Interviewer: The target is a response regulatory domain-containing protein, or possibly one domain of it: MKVLIVQHDQTLARLWGRHLKSRGAEVRVASGQEAATRVMLEEQIDVIVLDLMLAEGSALAVADFASYRQPHCRVVFVTDTAVFSDGSIFRHCGNACAYLPSATAPADLVAMVEHYGAHCAP

The starting binder is a nanobody, numbered sequentially along its chain: QVQLVESGGGLVQAGGSLRLSCAASGFTLRFAEVYWYRQAPGKEREWVAAILVLVGATEYADSVKGRFTISRDNAKNTVYLQMNSLKPEDTAVYYCYVQDFGEYWGQGTQVTVSA

Modelled complex:
């Protein structure tokens, strides 16, 4: 399973990356839209862990790019704010599958990533 | 087989309480976003409350905030909606909705609040 972490906070990116690697994932890290887009042009990504606050660019633009370039890729958004919607954002961003608070325990984040990285319907 | 079953509806007097249950079978709610919606006769279906089951984060529609509480029991693979201080305006069919790898709706449970 290959995971792209798009996160401006390098301490969080390293923490998440270590926990994912310990579970056998291959991990790529980008801090913004341009770097994330370059990774997706070169490699197939199974899950993107995508912070809504990027070093540069737009997190929604990253998700849109993934939906066009790698439609099997799943997106787990991370944010400090309430992220519930009436489902409309999932319909507009076809690859978006979950939102998590930034303070989510690394074990829970890994469990969410493994769930969506399995590519299994329930 | 994937299934959502709502229960706990009924007739209650204004000011009373009910607890609705949404039980899932054939899949786990642990990673899902679970929503309660309601639909009164002649009206559009409206969102009531939501929970991100993995971490327990919740949100509520303004019309029910402070009166309704959504919660989970992962061991029973069930989400609850505790409805307090019920009003006649809360009368509706209440639906459980789950977003995970797809969209799943329950069959609904009727809640009727009499004056």
């Amino acid at each position: 399973m290959k995971v792209l972490i798009v996160q401006h906070d390098q301490t969080l990116a390293r923490l998440w990356g270590r926990h994912l690697k310990s579970r056998g994932a291959e991990v790529r890290v980008a801090s913004g839209q341009e770097a994330a887009t370059r990774v997706m042009l070169e490699e197939q990504i199974d899950v993107i862990v995508l912070d809504l606050m990027l070093a540069e660019g737009s997190a929604l633009a990253v998700a849109d790019f993934a939906s066009y370039r790698q439609p099997h890729c799943r997106v787990v958004f991370v944010t400090d704010t309430a992220v519930f919607s009436d489902g409309s954002i999932f319909r507009h961003c076809g690859n978006a599958c979950a939102y998590l608070p930034s303070a989510t325990a690394p074990a829970d984040l890994v469990a969410m990533v493994e769930h969506y990285g399995a590519h299994c319907a329930p | 087989q994937v299934q959502l079953v709502e229960s706990g509806g009924g007739l209650v007097q204004a000011g009373g309480s009910l607890r609705l249950s949404c039980a899932a079978s054939g899949f786990t709610l642990r990673f899902a976003e679970v929503y309660w919606y309601r639909q009164a006769p002649g009206k559009e279906r409206e969102w009531v409350a939501a929970i991100l089951v993995l971490v327990g984060a919740t949100e509520y529609a303004d019309s029910v905030k402070g009166r309704f509480t959504i919660s989970r029991d992962n061991a029973k693979n069930t989400v609850y909606l505790q409805m307090n201080s019920l009003k006649p305006e809360d009368t509706a069919v209440y639906y459980c909705y789950v977003q995970d790898f797809g969209e799943y709706w329950g069959q609904g449970t009727q809640v009727t609040v009499s004056a």

Designer: Every structure and every effect on binding here is a computer prediction, not a measurement.

Interviewer: Imagine changing only Ala57→Pro, in the binder's CDR2. How does its affinity compare?

Designer: Predicted affinity is far lower. Ala57 rests against the target's Phe84, whereas the proline variant has no reliable binding arrangement. Proline restricts the backbone and may distort this loop. The starting design remains the running best.

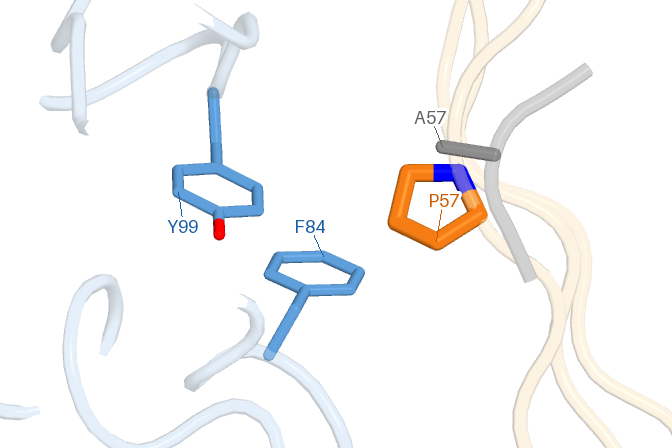
Ala57→Pro near target Phe84 and Tyr99, with the old side chain gray, the new one orange and target residues blue. The close-ups each come from a single predicted structure, whose polar contacts are dashed; the text follows the consensus of the predictions, so the two can differ.

Interviewer: Does Leu54→Trp, also in CDR2, compromise recognition of the target?

Designer: Yes, predicted recognition suffers badly, so leucine stays. Leu54 fits against target Asp108 and Met112, but with tryptophan the binder cannot be placed with confidence. The large indole ring may not fit there.

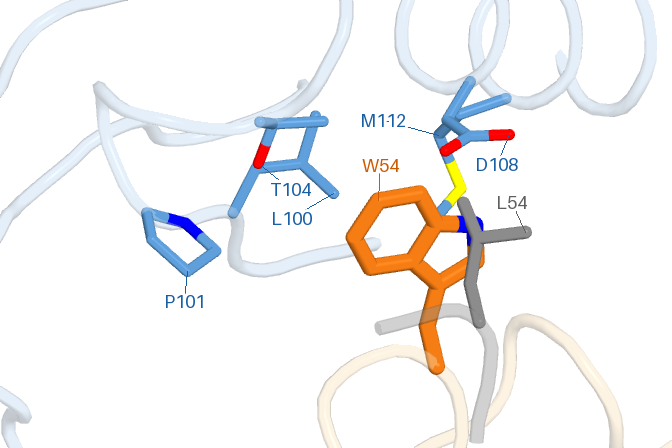
Leu54→Trp beside target Leu100, Asp108 and Met112.

Interviewer: Is Leu52→Asn, in the same loop, an improvement?

Designer: Yes, binding is predicted to improve, making this the running best. Leucine touches target Phe84 and Leu100. Asparagine keeps only Leu100, while binder Ala57 gains contact with target Pro101. A polar side chain may let the loop settle more favorably, though the contacts alone don't establish why.

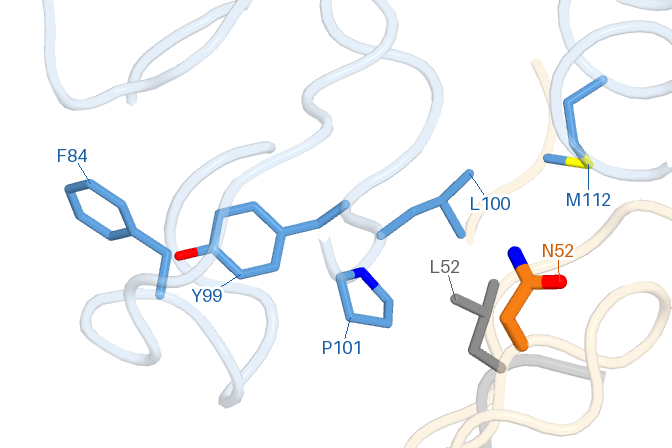
Leu52→Asn with target Phe84, Leu100 and Pro101.

Interviewer: How does affinity compare if the only change is Phe101→Met, in CDR3?

Designer: It is predicted to be roughly unchanged, and phenylalanine stays. Both side chains lie against the target's helical His115 and Tyr116, with methionine trading target Cys120 for His119. A flexible hydrophobic chain can apparently stand in for the ring.

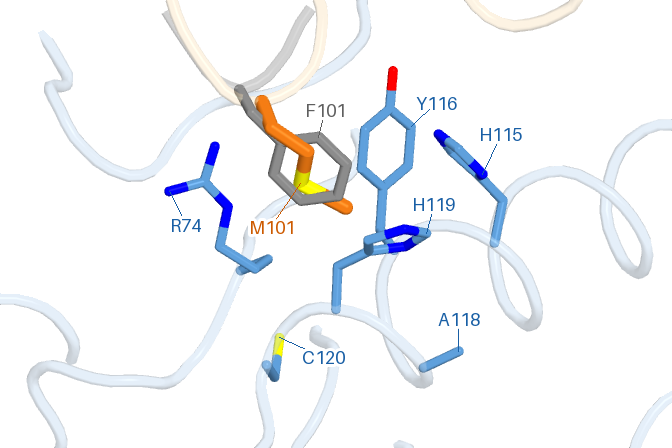
Phe101→Met with target His115, Tyr116, His119 and Cys120.

Interviewer: Do Gln99→Arg and Asp100→Ser, together in CDR3, compromise recognition?

Designer: No, predicted recognition improves, and both enter the running best. Arg99 keeps glutamine's contact with target Phe90 and adds hydrogen bonds to the backbone of target Gly94 and Ala96. Arginine's long reach and multiple donors suit exposed backbone carbonyls. Ser100 retains aspartate's hydrogen bond to target Tyr116 but loses the one to His115, and binder Phe31 now nestles against that tyrosine. The new bonds may explain the gain, but neither change is tested alone.

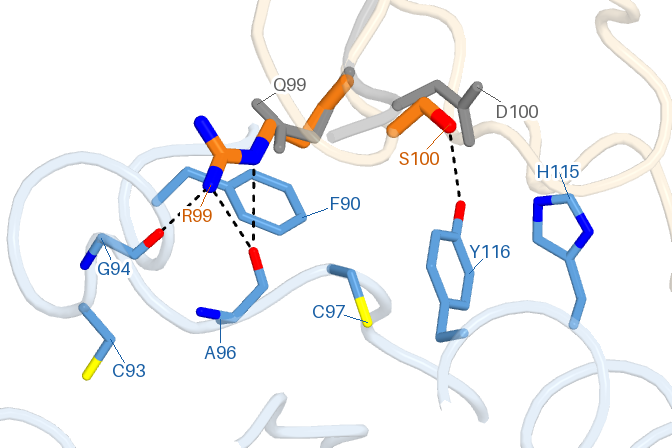
Gln99→Arg and Asp100→Ser with target Phe90, Gly94, Ala96, His115 and Tyr116.

Interviewer: Does pairing Phe31→Tyr in CDR1 with Arg99→Ile improve binding?

Designer: No, it is a large predicted regression, and both are dropped. Phe31 sits against target Ala111, Met112, His115 and Tyr116, and Arg99 bonds to the target's backbone, but the variant yields no convincing complex. Isoleucine's side chain cannot make those bonds, and tyrosine's hydroxyl may fit poorly against the helix. Either could be responsible.

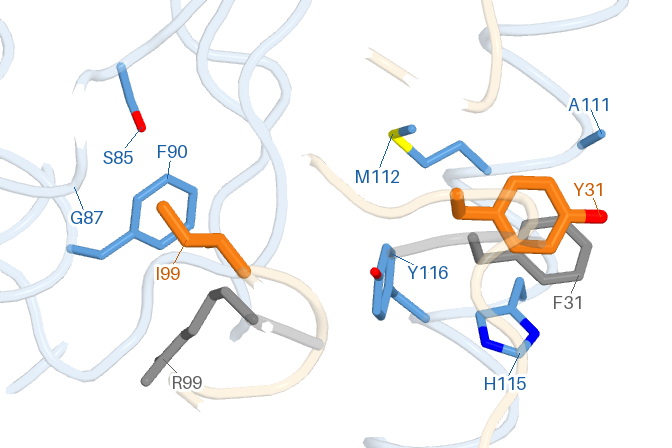
Phe31→Tyr and Arg99→Ile with target Phe90, Ala111, Met112, His115 and Tyr116.

Interviewer: Picture the running best with Glu33→Gln in CDR1 and Ala57→Ser in CDR2. Where does its affinity stand?

Designer: Predicted affinity is higher, so this becomes the running best. Like glutamate, Gln33 touches target Phe90 and Ala98 and hydrogen-bonds to the backbone of Tyr99, but it also packs against that tyrosine. Ser57 keeps alanine's contact with target Pro101, and binder Val55 gains target Thr104. A neutral amide may suit this largely nonpolar patch better than a charge, although the serine's share can't be separated.

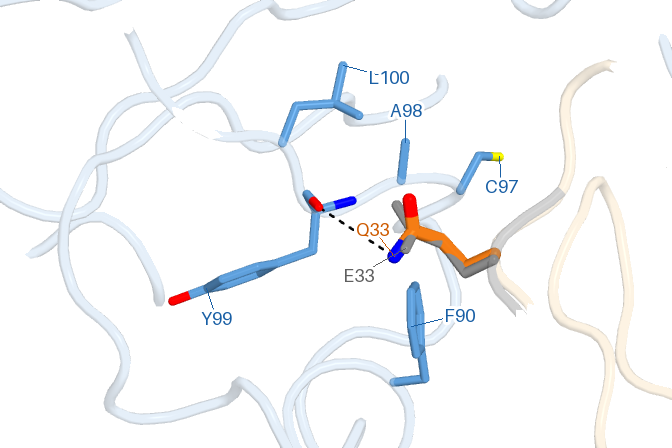
Glu33→Gln with target Phe90, Ala98 and Tyr99.

Interviewer: Is recognition compromised by Tyr97→Ile and Ser100→Glu, both in CDR3?

Designer: Yes, it is predicted to weaken, so neither is kept. Tyr97 only grazes target Phe90, and isoleucine makes no lasting contact. Glu100 stays against target Tyr116 and adds a hydrogen bond to His115, while binder Phe101 reaches target His119. However, binder Phe31 and Gln33 lose their packing against target Tyr116 and Tyr99, respectively, and Arg99 loses its bond to target Gly94. Those losses may outweigh the gains.

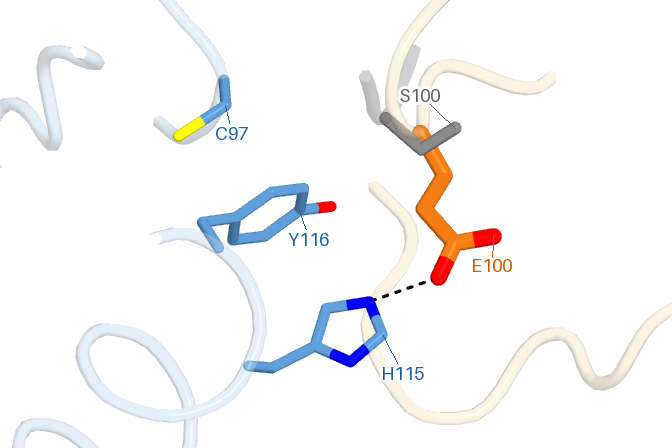
Ser100→Glu with target Cys97, His115 and Tyr116.

Interviewer: Does a variant with Arg30→Lys in CDR1 and Gly102→Glu in CDR3 bind better?

Designer: No, predicted binding is neither better nor worse, and the running best stands. Neither position holds a steady contact with the target before or after, which probably explains the tolerance.

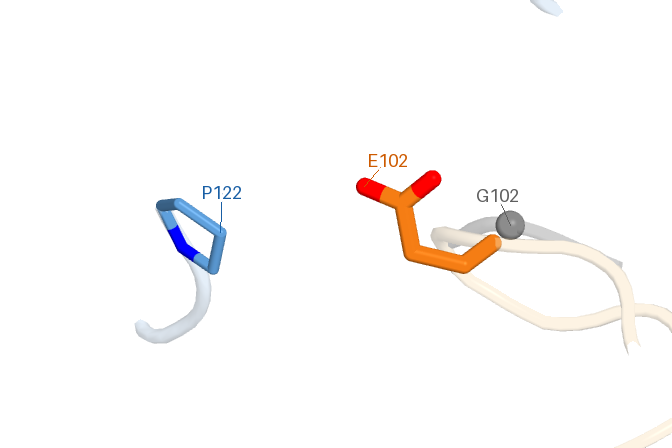
Gly102→Glu with target Pro122.

Interviewer: Suppose the step is Ser57→Gly with Phe101→Leu. How does affinity compare?

Designer: It is predicted to be far lower, and both are discarded. Gly57 loses serine's contact with target Pro101. Leu101 keeps target Tyr116 but exchanges His115 for His119. In the binder's CDR2, Asn52 leaves target Leu100 for a hydrogen bond to the Tyr99 backbone, and Val55 trades target Thr104 for Asp108. Glycine may loosen the loop, and leucine may cover the helix less well, but their effects are entangled.

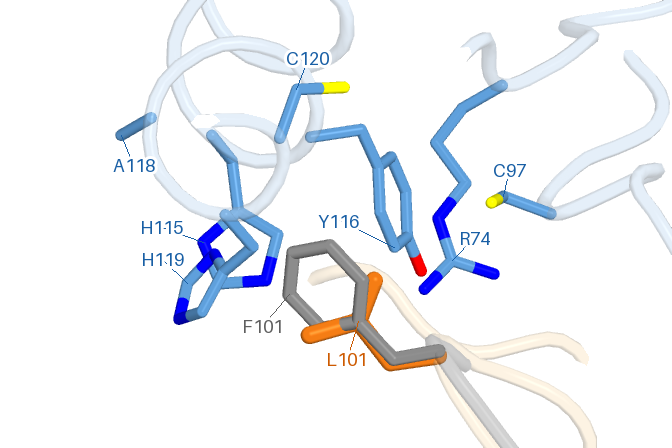
Phe101→Leu with target His115, Tyr116 and His119.

Interviewer: Do Phe31→Pro and Tyr97→Asn impair recognition?

Designer: Yes, modelled recognition is poorer, so neither carries forward. Pro31 preserves the hydrogen bond from its backbone to target Tyr116 and still touches His115 and Tyr116, but gives up Ala111 and Met112. Asn97 loses the faint touch on target Phe90, and binder Arg99 loses its bond to target Ala96. Binder Leu54 and Phe101 pick up target Ala111 and His119, respectively. Losing the phenyl ring's broad coverage is a plausible part of the cost.

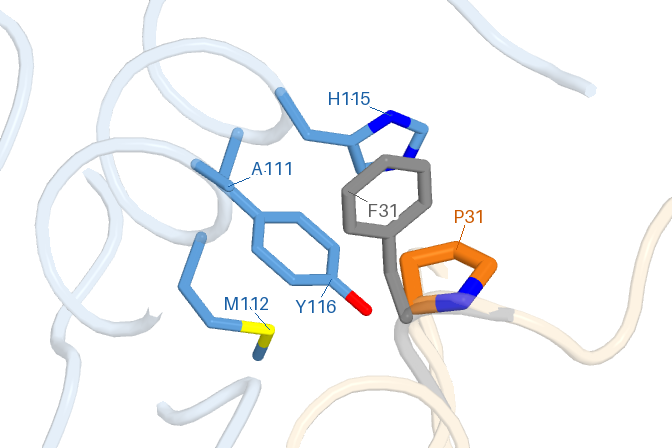
Phe31→Pro with target Ala111, Met112, His115 and Tyr116.

Interviewer: Is Arg30→Lys an improvement on its own?

Designer: No, expected binding is about the same, so arginine stays. Both side chains are positive, and neither engages the target steadily. Binder Phe101 again picks up target His119, with no evident benefit.

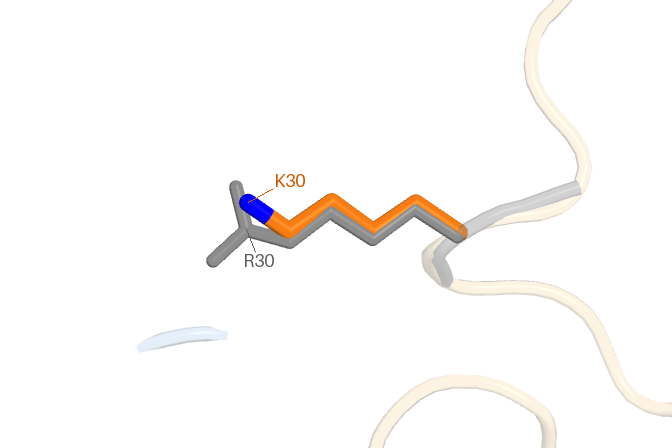
Arg30→Lys, with no target residue close enough to be drawn.

Interviewer: What happens to affinity with Tyr35→Asp in CDR1 and Tyr97→Val?

Designer: Computed affinity falls sharply, and both tyrosines stay. Tyr35 lies across target Asp86, Gly87 and Phe90, whereas aspartate merely brushes Ser85 and Gly87. Val97 has no stable contact. Binder Arg99 loses its bonds to the target's backbone and Gln33 its packing against target Tyr99, though Phe101 gains target His119. Removing a broad ring and placing a negative charge near target Asp86 could both hurt, and the valine may contribute.

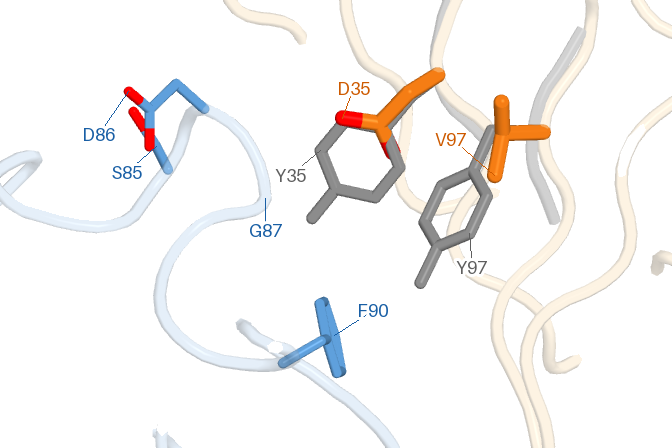
Tyr35→Asp and Tyr97→Val with target Ser85, Asp86, Gly87 and Phe90.

Interviewer: Does Phe31→Tyr with Gln33→Phe compromise recognition?

Designer: Yes, the predicted loss is large, and neither is adopted. Tyr31 keeps most of phenylalanine's contacts but loses target Met112. Phe33 touches the same residues as glutamine without bonding to the backbone of target Tyr99. Binder Asn52, Val55 and Ser57 lose target Leu100, Thr104 and Pro101, respectively. A new hydrogen bond from binder Tyr35 to target Tyr99 and a contact from Val55 to target Asp108 don't compensate. The added bulk in CDR1 may displace CDR2.

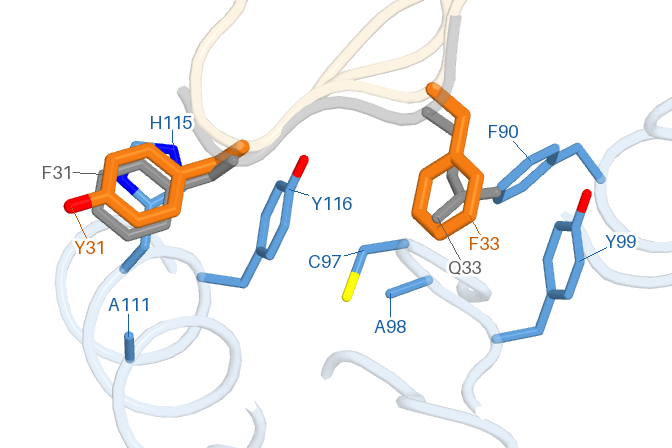
Phe31→Tyr and Gln33→Phe with target Phe90, Ala98, Tyr99, His115 and Tyr116.

Interviewer: Does Arg99→Leu with Ser100→Phe represent an improvement?

Designer: No, it is a major predicted setback, leaving the running best unchanged. Leu99 touches target Phe90 and Cys97 but forfeits the bonds to Gly94 and Ala96. Phe100 meets target His115 and Pro122 instead of Tyr116. Binder Gln33 and Val55 also lose packing against target Tyr99 and Thr104. The new hydrophobic contacts seem a poor substitute for the polar pair's interactions.

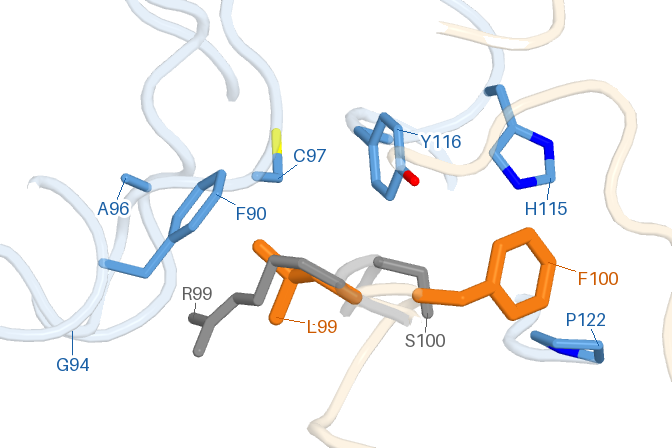
Arg99→Leu and Ser100→Phe with target Phe90, Gly94, Ala96, His115 and Pro122.

Interviewer: Imagine a binder differing from the running best only by Tyr35→Lys. How does it compare?

Designer: Its predicted affinity is far lower, so tyrosine stays. Lysine only skims target Gly87 and Tyr99, where the ring covers Asp86, Gly87 and Phe90. CDR2 loses contacts with target Leu100, Pro101 and Thr104, despite new hydrogen bonds from binder Asn52 to the target's Tyr99 backbone and from binder Ser100 to target Tyr116. This step isolates position 35, and suggests that even a charge complementary to target Asp86 cannot replace the ring's flat surface.

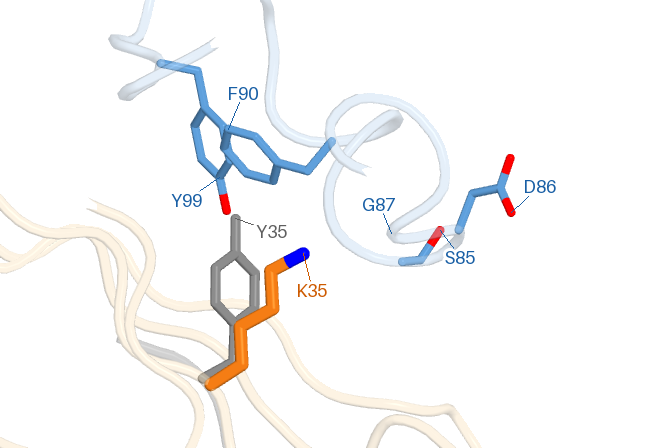
Tyr35→Lys with target Asp86, Gly87, Phe90 and Tyr99.

Interviewer: Does Asn52→Gln compromise recognition?

Designer: No, predicted recognition is essentially unaffected, and asparagine is retained. Both amides touch target Leu100, and the longer glutamine also reaches Met112 without a clear gain. Either length appears to fit.

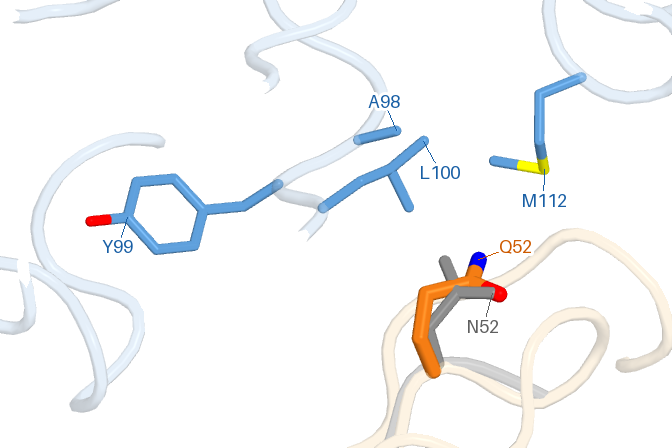
Asn52→Gln with target Leu100 and Met112.

Interviewer: Which design is best overall?

Designer: The one carrying Glu33→Gln, Leu52→Asn, Ala57→Ser, Gln99→Arg and Asp100→Ser. Its interface is confidently modelled, and it is predicted to bind far better than the start: QVQLVESGGGLVQAGGSLRLSCAASGFTLRFAQVYWYRQAPGKEREWVAAINVLVGSTEYADSVKGRFTISRDNAKNTVYLQMNSLKPEDTAVYYCYVRSFGEYWGQGTQVTVSA

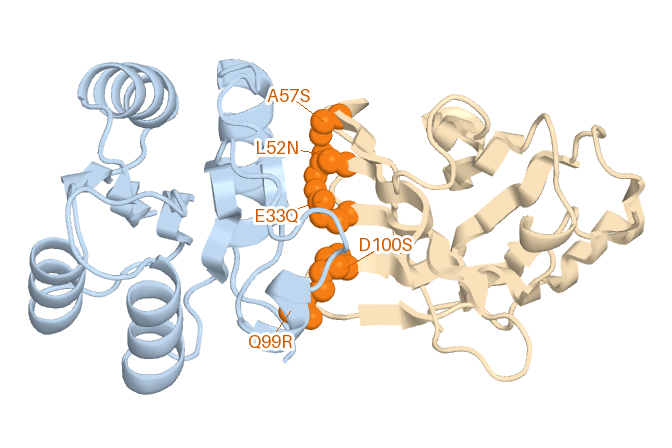
The whole final complex, with the target pale blue, the binder pale orange and side chains that differ from the start as orange spheres.

Interviewer: What does this target want from a binder?

Designer: The predictions favor aromatic rings on two patches: binder Tyr35 over target Asp86, Gly87 and Phe90, and binder Phe31 along the target helix from Ala111 to Tyr116. Phenylalanine or methionine at binder position 101 also covers that helix.

They favor polar side chains where the target offers backbone: binder Gln33 bonding to target Tyr99, and Arg99 to target Gly94 and Ala96, with a small serine at binder position 100. The evidence for these comes from paired changes. In CDR2 they favor an amide at 52, leucine over tryptophan at 54, and a small residue such as serine at 57. The binder's framework residues Tyr37 and Trp47, along with Glu59, meet the target's Ser85–Asp86 stretch, though no step tests them. Binder positions 30 and 102 tolerate the changes tried.

On the binder, the predictions argue against a charge at 35, great bulk at 54 and proline at 57. Less directly, they disfavor replacing Phe31, putting glycine at 57 with leucine at 101, or trading the hydrogen bonds at 33 and 99 for hydrophobic contact.